Engineer: The target is ribosomal silencing factor RsfS: MKTLDIVETIYFGLLERKAEDITILDVSKVSSVADYFVLAHTNSERGVRALADSILKELKDELSIRIRVEGLSDGDWIVLDLGDILIHIFHRKTRAYFQLESLWEDASIIHIGE
The starting nanobody, numbered sequentially, is: QVQLVESGGGLVQAGGSLRLSCAASGFTGPILVAHWYRQAPGKEREWVAAISRRNGRTHYADSVKGRFTISRDNAKNTVYLQMNSLKPEDTAVYYCNVIELRRSGPTENYWGQGTQVTVSS

Analyst: All structures and binding effects here, however plausible, are predictions rather than measurements.

Engineer: How does R54H/S104Y fare?

Analyst: It scores far below the starting design, with no reliable pose. Binder Arg54, in CDR2, had touched target Leu4 and formed salt bridges with Asp5 and Glu8, which mostly neutral histidine would struggle to keep. CDR3's Ser104 only grazed the target. Either substitution could be responsible.

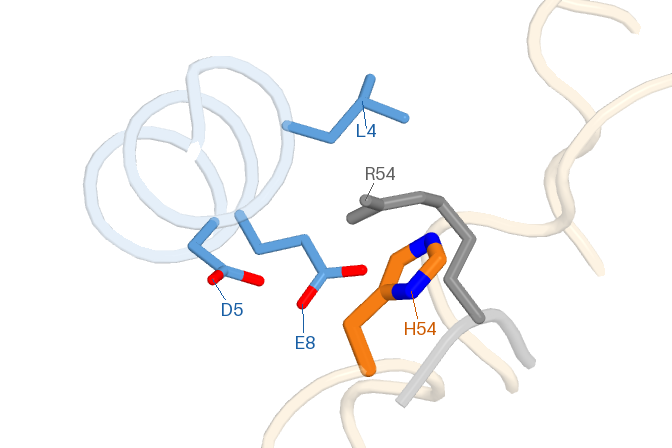
R54H near target Leu4, Asp5 and Glu8, with the old side chain gray, the new orange and target residues blue. Here and below, any dashes link polar atoms that lie close in one sampled model; the text follows the consensus of the predictions, so the two can differ.

Engineer: And L32I/S52T?

Analyst: This mutant underperforms badly in silico and cannot be placed confidently. CDR1's Leu32 lay against target Leu4 and Glu8, while CDR2's Ser52 hydrogen-bonded to Glu8. Branching near the backbone may crowd either site.

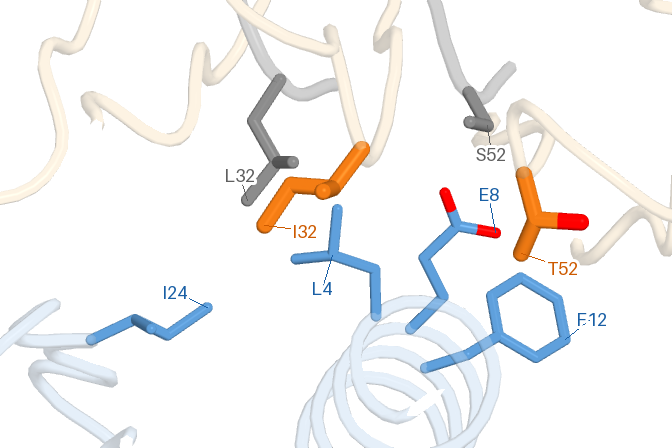
L32I/S52T beside target Leu4, Glu8, Phe12 and Ile24.

Engineer: What about L32F/T107L?

Analyst: It also scores far below the start, without a dependable pose. CDR3's Thr107 paired backbones with target Ile24 and added a side-chain hydrogen bond, which leucine cannot make. Phenylalanine's bulk at binder position 32 could equally be responsible.

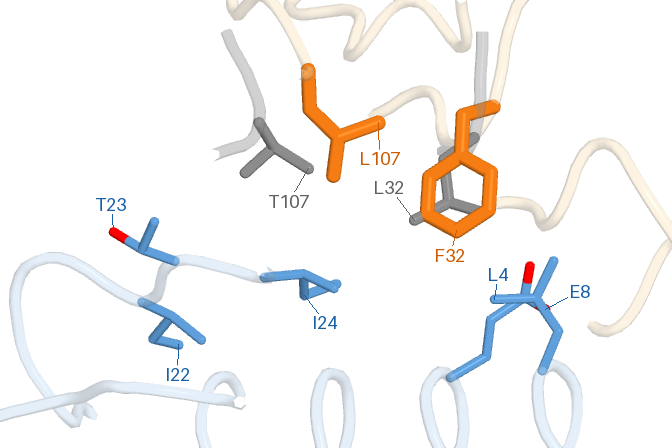
L32F/T107L overlaid on the earlier pose, near target Leu4, Glu8 and Ile24.

Engineer: What does R54F/S104W do?

Analyst: It underperforms the start heavily in silico, leaving the pose uncertain. The binder loses a positive charge facing target Asp5 and Glu8 and gains a large ring in CDR3, effects that cannot be separated here.

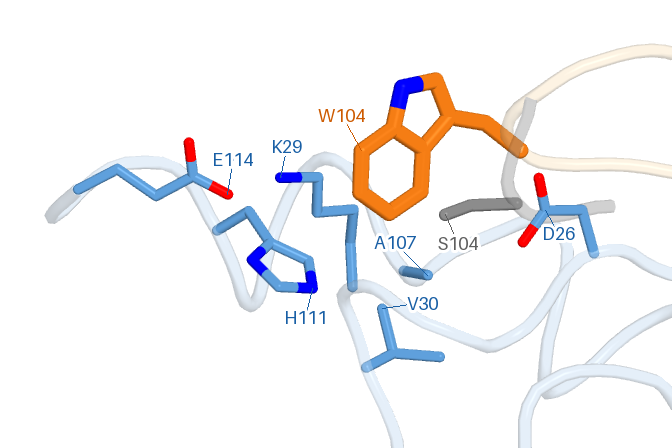
S104W near target Asp26, Lys29 and Val30.

Engineer: And S104N alone?

Analyst: It scores below the start, with no trustworthy placement. The serine only skimmed target Asp26 and Lys29, so contacts don't explain this.

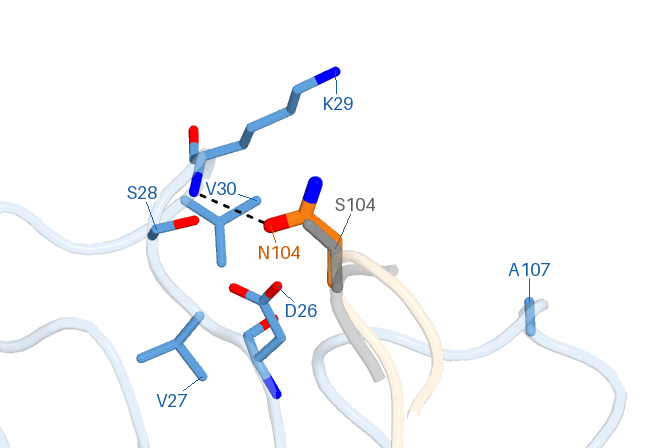
S104N near target Asp26, Ser28 and Lys29.

Engineer: How about N55S/H59L, both in CDR2?

Analyst: This mutant outperforms the start in silico and becomes the working design. Binder Ser55 hydrogen-bonds to target Glu8, which asparagine hardly reached. Leu59 extends histidine's contact with target Phe12 to Leu15 and Glu16, plausibly suiting this partly hydrophobic helix face. Binder His35 also reaches Leu15, while Arg54 trades its Glu8 salt bridge for a backbone hydrogen bond. Neither substitution can take sole credit.

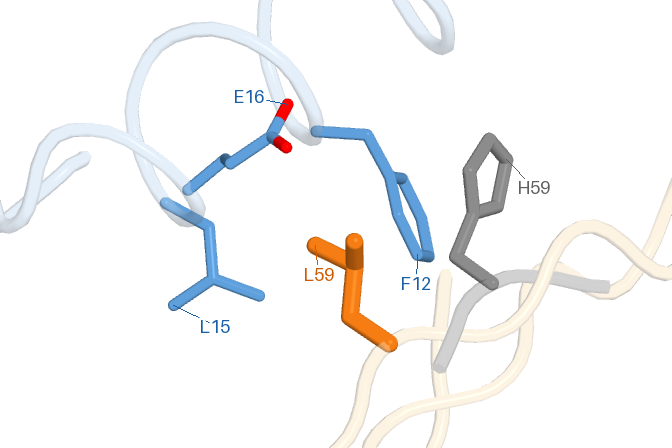
H59L against target Phe12, Leu15 and Glu16.

Engineer: What happens with S52K?

Analyst: It scores far below the working design, and no convincing pose emerges. Binder Ser52 nestled against target Glu8 and Phe12, hydrogen-bonding to the glutamate. Lysine offers a complementary charge but is probably too long.

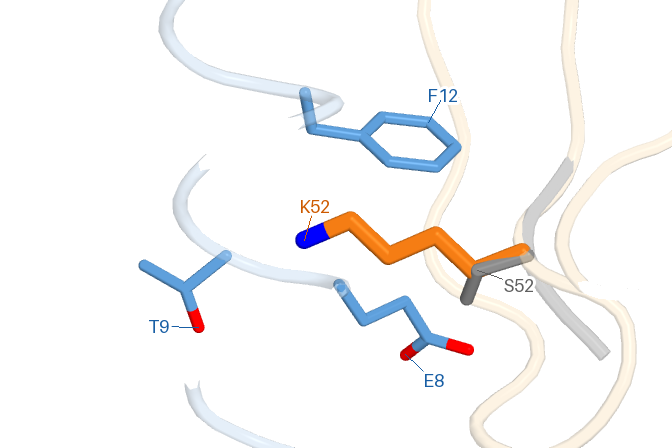
S52K overlaid on the earlier pose, near target Glu8, Thr9 and Phe12.

Engineer: And L59R?

Analyst: It underperforms the working design in silico. The arginine forms a salt bridge with target Glu16, but both it and binder His35 lose Leu15. Covering that hydrophobic residue seems worth more than the charge pair.

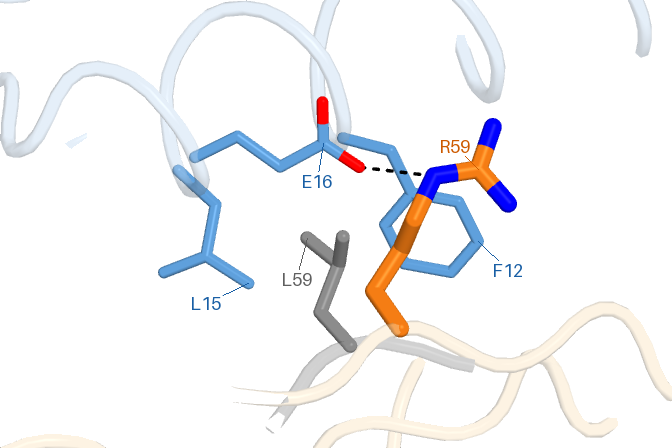
L59R beside target Phe12, Leu15 and Glu16.

Engineer: Then L59V?

Analyst: That scores below the working design too. Valine touches the same target residues as leucine, yet binder His35 loses Leu15 and Ser55 loses its backbone hydrogen bond to Glu8. The shorter side chain may seat its neighbors less well.

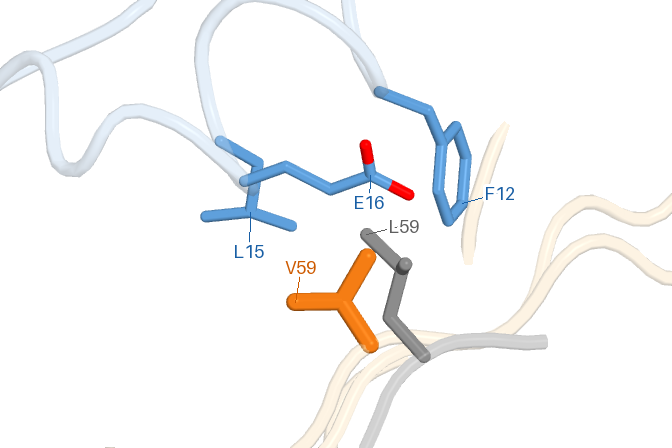
L59V beside target Phe12, Leu15 and Glu16.

Engineer: What about R54N?

Analyst: It scores about level with the working design and is not kept. Asparagine gives up the salt bridge to target Asp5 and the Leu4 and Glu8 contacts, but binder Arg53 takes them over, apparently compensating.

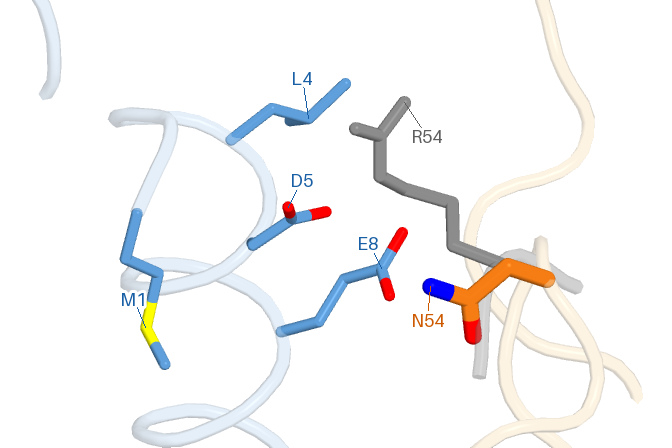
R54N near target Leu4, Asp5 and Glu8.

Engineer: How does V33F, in CDR1, do?

Analyst: It scores above the working design and is carried forward. The ring keeps valine's contacts with target Tyr11 and Phe12 and adds Glu8. Fuller packing against this aromatic patch probably outweighs binder Ala50 losing Phe12 and Arg54 losing Glu8.

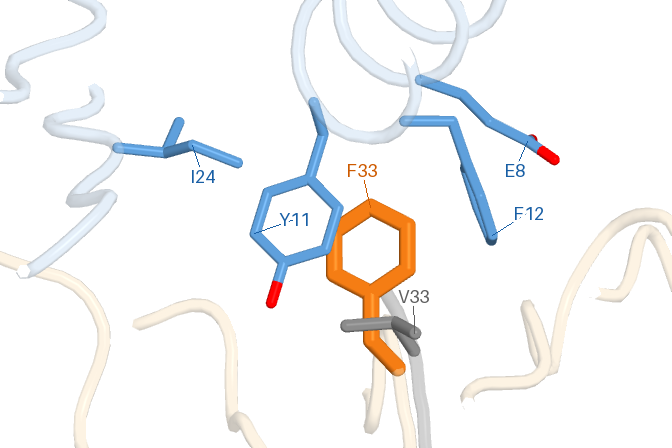
V33F among target Glu8, Tyr11, Phe12 and Ile24.

Engineer: And R57I/G105E?

Analyst: In silico, it underperforms the working design by a wide margin. CDR2's Ile57 touches target Phe12 as arginine did, and CDR3's Glu105 meets target Trp104, which glycine only brushed. Contacts don't explain the drop, though both substitutions make the binder more negative against an acidic target.

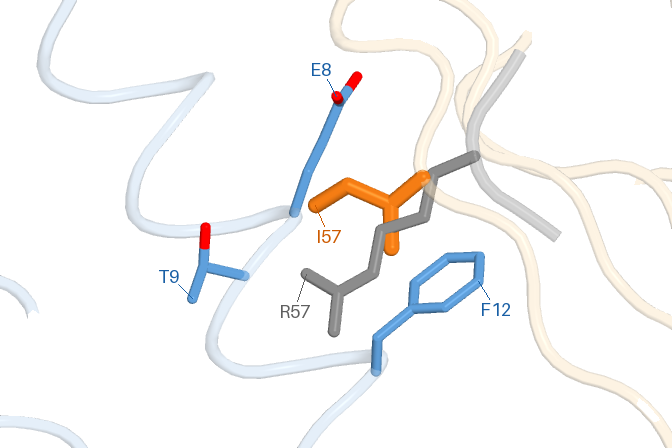
R57I near target Glu8, Thr9 and Phe12.

Engineer: What does L59F give?

Analyst: A mutant that scores far below the working design. The ring retains target Phe12 but loses Leu15 and Glu16, the binder settles differently, and its His35 leaves Leu15 too. Phenylalanine appears too bulky here.

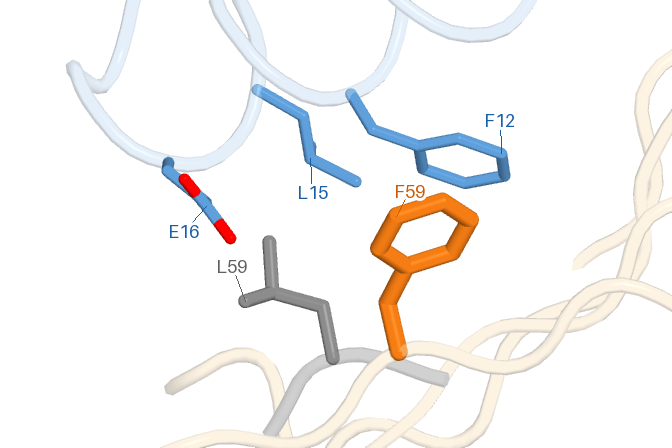
L59F near target Phe12, Leu15 and Glu16.

Engineer: How about G105V/T107N?

Analyst: It underperforms the working design in silico. Binder Asn107 keeps the hydrogen bonds to target Ile24 but loses threonine's packing against it, while Val105 stays peripheral. Lost packing or a stiffer loop could be responsible.

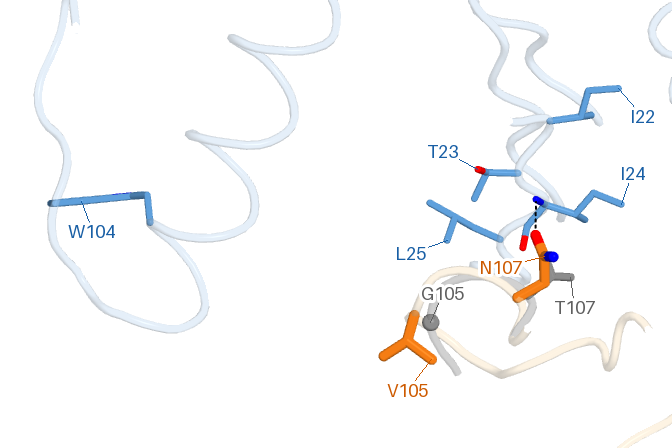
G105V/T107N near target Ile24, Leu25 and Trp104.

Engineer: And S52R/L59V?

Analyst: It scores far below the working design, with no credible pose. Arginine probably overfills the binder serine's niche by target Glu8 and Phe12, echoing lysine, and L59V was already unfavorable alone.

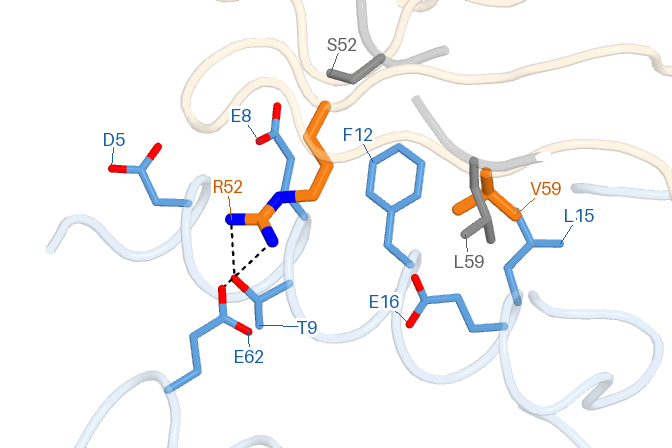
S52R/L59V near target Glu8, Phe12, Leu15 and Glu16.

Engineer: What about S104G/N109D, in CDR3?

Analyst: It outperforms the working design in silico and is kept. Neither position had a steady contact, and neither gains one. However, binder Gly105 regains the starting design's backbone hydrogen bond with target Asp26, and Phe33 reaches Ile24. Added flexibility may help the loop settle, but neither substitution is isolated.

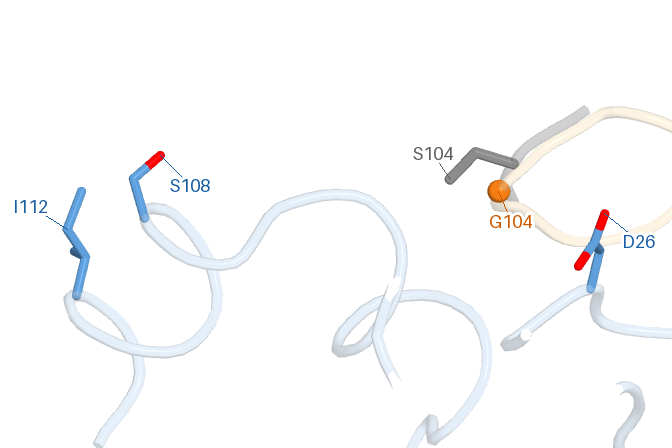
S104G near target Asp26, Ser108 and Ile112.

Engineer: Which design is best overall?

Analyst: The one carrying V33F/N55S/H59L/S104G/N109D. It scores far above the start, with a moderately confident predicted interface: QVQLVESGGGLVQAGGSLRLSCAASGFTGPILFAHWYRQAPGKEREWVAAISRRSGRTLYADSVKGRFTISRDNAKNTVYLQMNSLKPEDTAVYYCNVIELRRGGPTEDYWGQGTQVTVSS

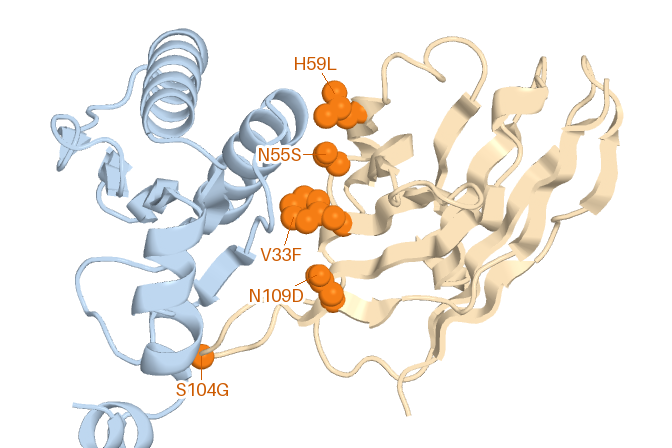
The final complex, with the target pale blue, the binder pale orange and substituted side chains as orange spheres.

Engineer: So what does this target want from a binder?

Analyst: The predictions favor hydrophobic coverage of the target helix bearing Tyr11, Phe12 and Leu15. That means an aromatic at binder position 33 and leucine at 59, with His35 hydrogen-bonding to Tyr11 and Trp47 against Leu15. Small hydroxyl side chains at binder 52 and 55 suit target Glu8, and an arginine at 54, or its neighbor 53, pairs with Asp5.

They also favor CDR3 running along the target's Ile24–Asp26 strand, with binder Gly105 and Thr107 making backbone hydrogen bonds and Pro106 against Leu25. They disfavor long basic side chains at binder 52, arginine, valine or phenylalanine at 59 and, more tentatively, anything larger than serine at 104.